# A nanobody against a Bacillaceae cupin

The nanobody covers a patch of strands and adjoining loops on a cupin from Bacillaceae, a surface that mixes charged side chains, exposed backbone and a few hydrophobic groups. All structures here are computed, so every effect on binding is a prediction rather than a measurement.

Target sequence: MKLLSFQVESGRLITDFGSDFVHQLVTRFEGEAAVSLVHLPPGGTIGMHEARVPQLMIVCCGSAEVCGSNSRFSSVKAGDAAFWTTGERHETISDEGMTALILESPVLKEQDFKL

Starting nanobody: QVQLVESGGGLVQAGGSLRLSCAVSGRNLKNFTMGWFRQAPGKEREFVAGIRWADGTTYVADSAKGRFTISRDNAKNSVYLQMDSLKPEDTALYYCAAARGSIDLPNFDPDLFVYWGQGTQVTVSS

This is the structural model for those sequences.
């Protein structure tokens, strides 16, 4: 499991065209992908299972705890992400509830998320 | 705040039975794996039995297979260890413990357990 941060501090301020937003490129790739939202209620879980393909989970709101194959949990909040490789066992638990975006693709690699 | 309180320990003759209880307060156990560990004097703490709360999957250490059964009561937020055919080598302080999420078998590492009870003594006389 790789933990990633897409917090505001890791982004770039854009002022073009009178704008005032922070841009964060998550990734760029060519290939098939599945992109989905997961909504966990308070006390909800994504049960322990193997990743069928590489996947990136980006926390959009709320918070969770996540683990990889070692069953050691780490905290993630809005703007944080976790990356799992093919065959990696993983679990997600949210005490307060969470919405996350999940990006799944056979072509994703750990090195694609360099900051 | 999570609290674990063990009960049901005591003195029993070899071949006898005891039932240990662990009452859990402060949280719902939905996202926990519960375990029983024991420690005899001068020995390291060892895994005895575990239960994944979400699906009720149970695990028993080889030293206790066929003799001990772990179970849960969701309504009482409690975990039980039924100990049958007790032997003098089962004499130990028995701990209830809780770990976050689902632990993969057979690796019940005590370091994964974040909450511990104070223990209940089991003494098996020969």
């Amino acid at each position: 499991m790789k933990l990633l941060s897409f917090q505001v501090e890791s982004g770039r301020l854009i002022t073009d065209f009178g704008s005032d937003f922070v841009h964060q490129l998550v990734t760029r790739f060519e290939g098939e992908a599945a992109v989905s939202l997961v909504h966990l209620p308070p006390g909800g879980t994504i049960g322990m299972h193997e990743a069928r393909v590489p996947q990136l989970m980006i926390v959009c709101c709320g918070s969770a705890e996540v683990c990889g194959s070692n069953s050691r949990f780490s905290s993630v909040k809005a703007g944080d992400a976790a990356f799992w490789t093919t065959g990696e066992r993983h679990e997600t638990i949210s005490d307060e509830g969470m919405t996350a975006l999940i990006l799944e693709s056979p072509v994703l690699k750990e090195q694609d998320f360099k900051l | 705040q999570v609290q674990l309180v063990e009960s049901g320990g005591g003195l029993v003759q070899a071949g006898g039975s005891l039932r240990l209880s662990c009452a859990v307060s402060g949280r719902n156990l939905k996202n926990f794996t519960m375990g029983w560990f024991r420690q005899a004097p001068g020995k390291e703490r060892e895994f005895v039995a575990g239960i994944r709360w979400a699906d009720g999957t149970t695990y028993v250490a080889d030293s206790a297979k066929g003799r001990f059964t772990i179970s849960r009561d969701n309504a009482k937020n409690s975990v039980y260890l039924q100990m049958d055919s007790l032997k003098p080598e089962d004499t130990a302080l028995y701990y209830c413990a809780a770990a976050r999420g689902s632990i993969d078998l057979p690796n019940f590492d005590p370091d994964l357990f974040v909450y511990w009870g104070q223990g209940t003594q089991v003494t098996v006389s020969s």

Numbering runs sequentially along each chain, without an antibody scheme. In the starting model, the nanobody's CDR1 loop pairs Arg27 with target Asp95, while its Lys30 and Asn31 hydrogen-bond to the backbone of target Gly43. From CDR3, Arg100 reaches target Glu65 and Asp95, Ser102 hydrogen-bonds to target Glu91, and Asp104 meets target Met48 and Arg89. Further along, Asp109 and Leu112 engage the target loop carrying Ser71 and Arg72.

Each round mutates the parent, meaning the best design so far, and is judged against it.

## CDR3 at the acidic patch

Round 1 introduces R100L/G101I, and predicted affinity falls. In the parent, Arg100 forms salt bridges with target Glu65 and Asp95 and lies against Phe73, while the binder's Gly101 just grazes target Phe73, Glu91 and Ile93. The variant cannot be placed reliably on the target. Leucine has no charge to offer the carboxylates, and isoleucine may crowd a spot that suits glycine, so either could be responsible. The starting design remains the parent.

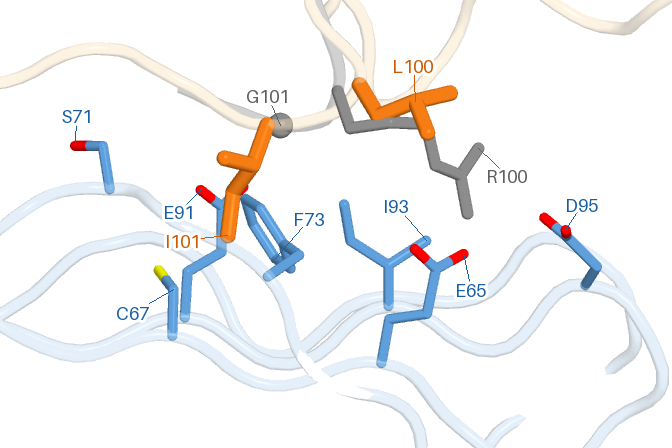
R100L/G101I laid onto the parent's pose, with old side chains gray, new ones orange and target residues, including Glu65, Phe73 and Asp95, blue. Throughout, dashed lines are the polar contacts of just the one model drawn; the description keeps to bonds found in a majority of the models.

## CDR1 and the backbone around Gly43

In round 2, K30R leaves predicted binding essentially unchanged. The hydrogen bond from Lys30 to the backbone of target Gly43 gives way to glancing contact with Gly43, Gly44 and Thr45. That bond seems to be worth little here, at least when a long, positive side chain remains. The parent keeps its lysine.

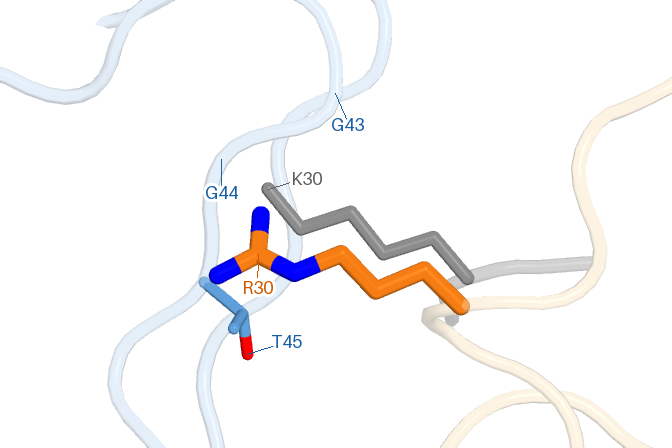
K30R beside target Gly43, Gly44 and Thr45.

Round 3, N28Y/L29I, is predicted to strengthen binding. Asn28 has no persistent contact with the target, whereas Tyr28 rests against target Pro42, Gly43 and Asp95. An aromatic ring is a good partner for a proline and the exposed backbone of a glycine, and this packing plausibly outweighs the accompanying loss of the salt bridge between binder Arg27 and target Asp95. Position 29 makes no lasting contact before or after, although isoleucine could help shape the loop. Both mutations are carried forward.

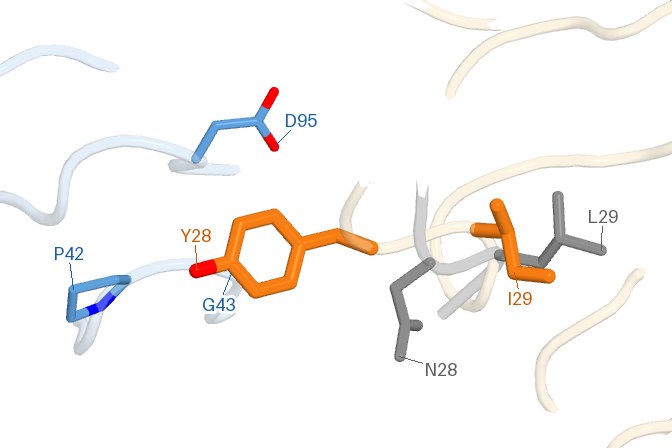
N28Y/L29I with target Pro42, Gly43 and Asp95.

With Y28L/K30N in round 4, the modelled interaction gets much weaker. The parent uses these positions to cover target Pro42, Gly43 and Asp95 and to hydrogen-bond to Gly43, and the variant has no dependable binding geometry. Leucine lacks a flat ring, and asparagine lacks lysine's reach and charge, but their effects cannot be separated. Neither is kept.

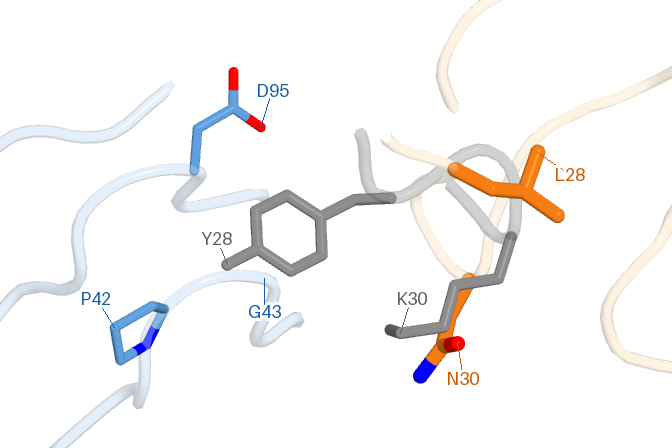
Y28L/K30N near target Pro42, Gly43 and Asp95.

## Along the CDR3 loop

Round 5 brings P106E/P110L, and the design ranks higher. Neither position holds a steady contact with the target in either model, but their neighbours change. Binder Asp111 gains a salt bridge to target Arg72 and binder Arg100 adds packing against target Ile93, while binder Asp104 loses its salt bridge to target Arg89. Proline restricts the backbone, so replacing one or both may let CDR3 settle differently. This variant becomes the parent.

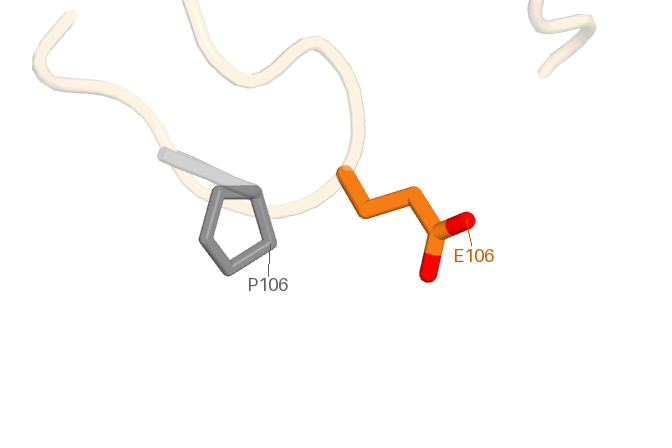
P106E, with no target residue near enough to be drawn.

In round 6, R100N alone makes predicted affinity fall sharply. Arginine spans target Glu65 and Asp95 while lying against Phe73 and Ile93, and with asparagine no convincing pose emerges. A short, neutral amide presumably supplies neither the charge pairing nor the packing. Because nothing else changes, the loss can be assigned to position 100, and Arg100 stays.

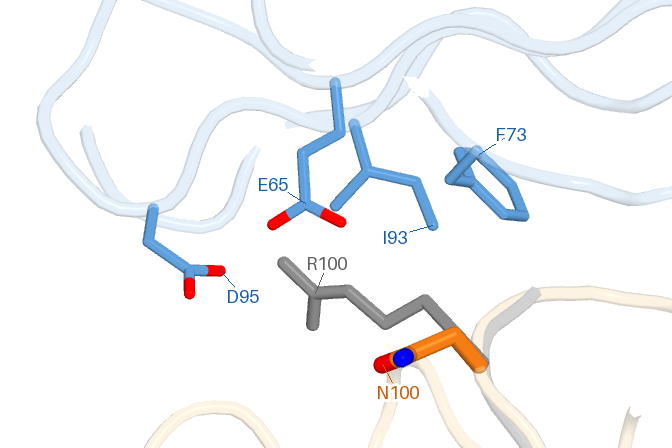
R100N superimposed on the parent's pose, among target Glu65, Phe73, Ile93 and Asp95.

## Where both loops approach Ile93 and Asp95

Round 7, Y28T/I103M, ranks far lower and is dropped. Where Tyr28 covers target Pro42, Gly43 and Asp95, the small threonine only brushes Gly43. Binder residue 103 skims target Ser71 whether it is isoleucine or methionine. The lost ring is therefore the likelier cause, though a cost from methionine cannot be excluded.

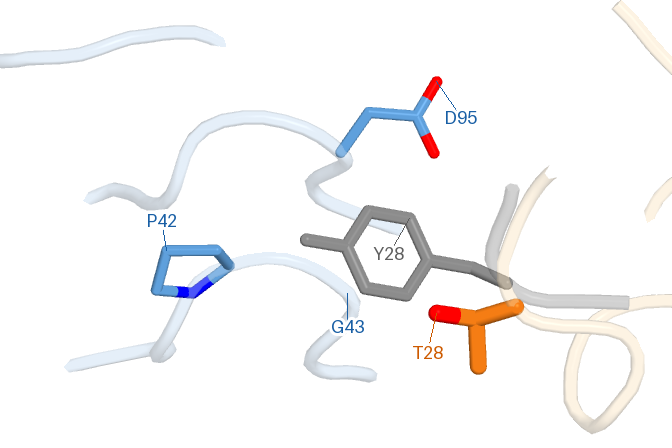
Y28T alongside target Pro42, Gly43 and Asp95.

R100H/D111S, in round 8, is predicted to weaken binding greatly. The mutations remove the side chains that pair with target Glu65 and Asp95 and with target Arg72, and the variant's placement becomes uncertain. Histidine is shorter than arginine and mostly uncharged at neutral pH, so it is probably a poor substitute, and serine cannot form a salt bridge. The parent stands.

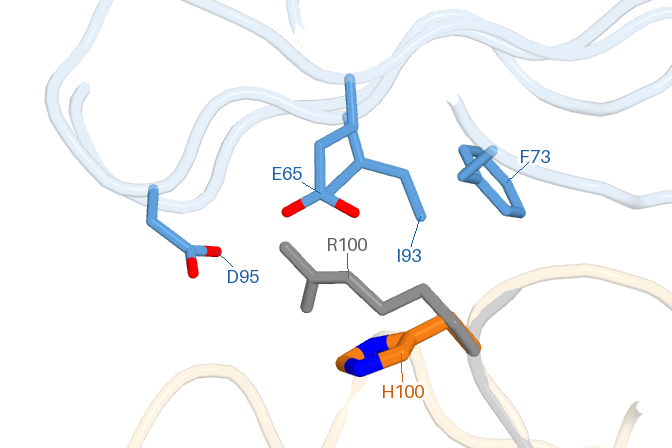
R100H laid onto the parent's pose, with target Glu65, Phe73, Ile93 and Asp95.

Round 9 tries Y28D/G101S, and the modelled interaction becomes far weaker. There is no trustworthy pose to inspect, so any explanation rests on the parent. Aspartate would replace Tyr28's packing with a negative charge near target Asp95, where repulsion is likely. Serine would add bulk where Gly101 sits close to target Phe73, Glu91 and Ile93. Either may contribute, and both are discarded.

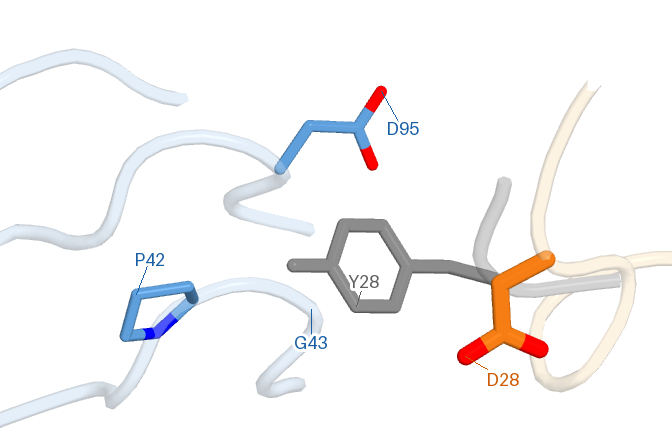
Y28D overlaid on the parent's pose, near target Pro42, Gly43 and Asp95.

After N31K/D109S in round 10, predicted affinity falls steeply. In the parent, Asn31 hydrogen-bonds to the backbone of target Gly43 and leans on Ile93, while binder Asp109 pairs with target Arg72. The variant finds no well-defined position. Lysine may be too long for the asparagine's niche, and serine gives up the charge that suits Arg72, but the share of each is unknown. The parent is unchanged.

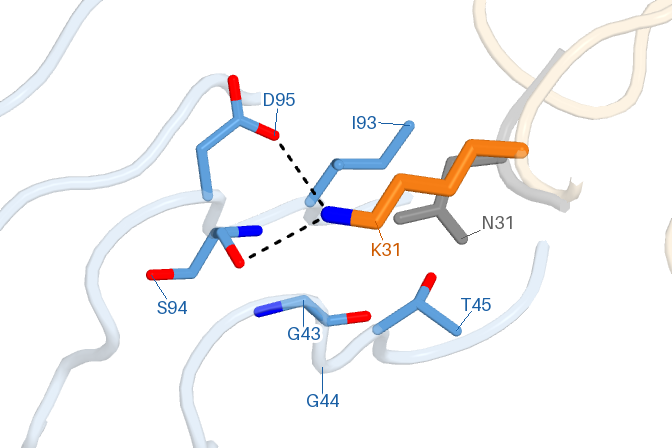
N31K with target Gly43 to Thr45 and Ile93 to Asp95.

## The aromatic positions of CDR1

Round 11 makes the single mutation F32Y, and predicted affinity rises. Neither phenylalanine nor tyrosine touches the target consistently, so the contacts do not explain the gain. The added hydroxyl might support the nanobody's own loop conformation, but that is conjecture. Tyr32 passes into the parent.

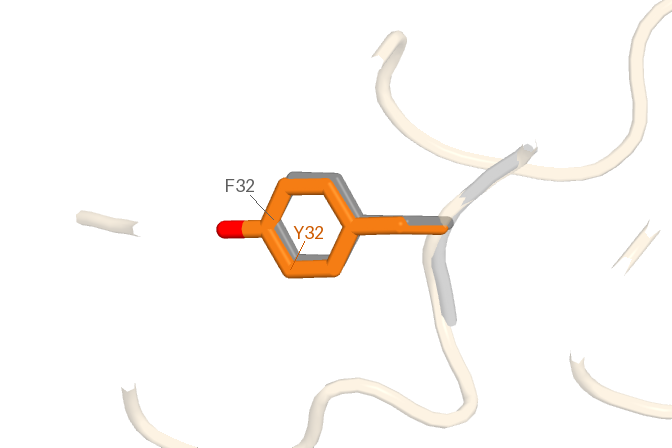
F32Y, with no target residue close enough to appear.

In round 12, Y28H/K30R ranks lower. His28 keeps the packing against target Pro42, Gly43 and Asp95 and adds a hydrogen bond to the Asp95 backbone. Binder Arg30 loses the lysine's bond to target Gly43 and finds no stable replacement. Since K30R alone is about neutral in an earlier parent, the smaller ring may be the cost, although the two mutations could interact. A new hydrogen bond does not guarantee a predicted gain, and the pair is not kept.

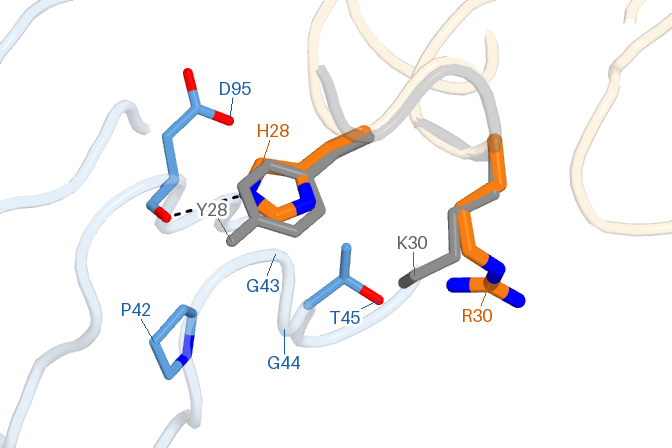
Y28H/K30R beside target Pro42 to Thr45 and Asp95.

## The charged contacts of CDR3

Round 13, R100F/D111Y, is predicted to weaken binding severely. Aromatic rings replace the partners of target Glu65, Asp95 and Arg72, and the complex can no longer be modelled with confidence. Phenylalanine could in principle lie against target Phe73 and Ile93 as arginine does, but neither ring can form a salt bridge. Bulk apparently cannot stand in for this pair of charges, which the parent retains.

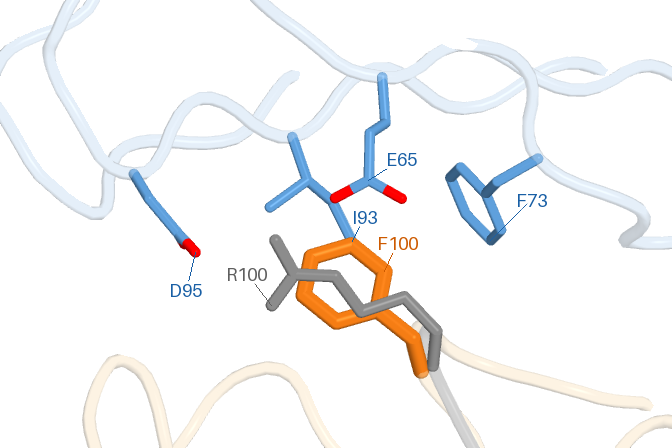
R100F placed on the parent's pose, among target Glu65, Phe73, Ile93 and Asp95.

With D109I/L112F in round 14, the design ranks much lower. The salt bridge from Asp109 to target Arg72 dwindles to a faint touch from isoleucine, while Phe112 sits against target Ser71 and Arg72 as leucine does. Binder Asp104 regains its salt bridge to target Arg89, which is not enough to compensate. The lost charge at 109 is the simplest explanation, though the larger ring at 112 may also matter. Both mutations are set aside.

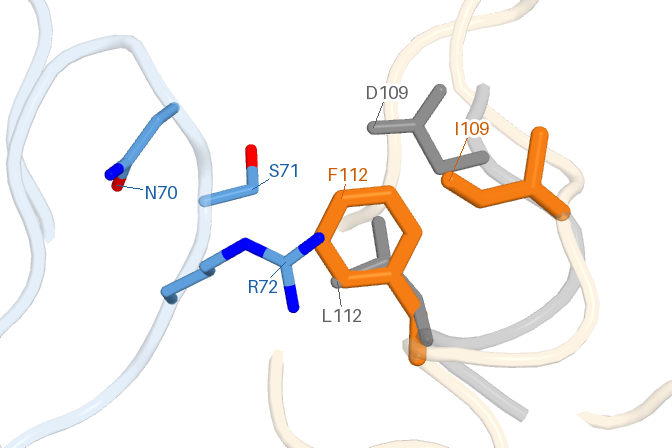
D109I/L112F with target Asn70, Ser71 and Arg72.

Round 15 combines N31Y/R100I, and the modelled interaction gets far weaker. In the parent both residues rest on target Ile93, with Asn31 bonded to the target's Gly43 backbone and Arg100 paired with its Glu65 and Asp95. No reliable arrangement emerges for the variant. Given round 6, losing arginine could be sufficient, so little can be concluded about tyrosine at 31. Neither mutation is adopted.

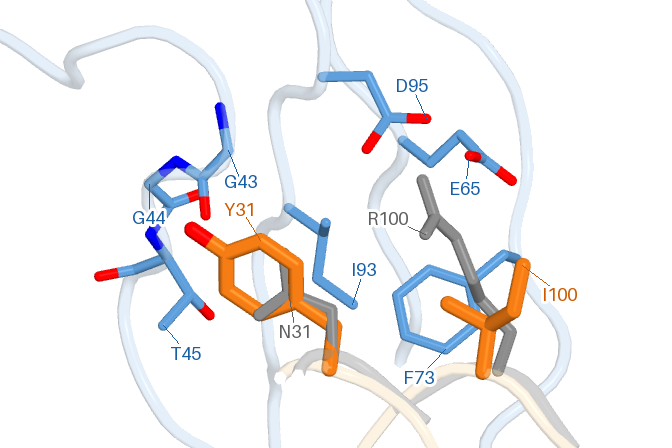
N31Y/R100I laid onto the parent's pose, with target residues including Gly43, Glu65, Phe73, Ile93 and Asp95.

## The whole interface

The best design is the one from round 11, carrying N28Y/L29I/F32Y/P106E/P110L. It ranks far higher than the starting nanobody, and its interface is predicted with moderate confidence.

Final nanobody: QVQLVESGGGLVQAGGSLRLSCAVSGRYIKNYTMGWFRQAPGKEREFVAGIRWADGTTYVADSAKGRFTISRDNAKNSVYLQMDSLKPEDTALYYCAAARGSIDLENFDLDLFVYWGQGTQVTVSS

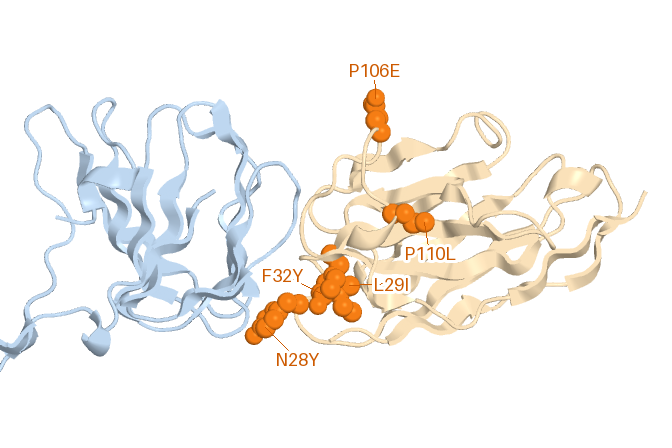
The final complex, with the target pale blue, the nanobody pale orange and side chains that differ from the start shown as orange spheres.

The predictions favor arginine at binder position 100, where a long, positive side chain can pair with target Glu65 and Asp95 while lying against Phe73 and Ile93. Every variant lacking it ranks lower. They also favor tyrosine at 28, spread over target Pro42, Gly43 and Asp95, and aspartates at 109 and 111 facing target Arg72, with binder Leu112 packed alongside. These preferences come from paired mutations and are less certain.

Binder Asn31 and Lys30 supply hydrogen bonds to the target's Gly43 backbone, though the lysine's appears dispensable in the starting design, and the binder's Ser102 backbone bonds to target Glu91. Away from direct contact, the models prefer tyrosine at 32 and the joint replacement of the prolines at 106 and 110.

The changes to avoid, on these predictions, are neutralizing the charges at 100, 109 and 111, and putting a small, aliphatic or acidic side chain at 28. Replacing Asn31 or Gly101 also calls for caution, although neither is tested alone.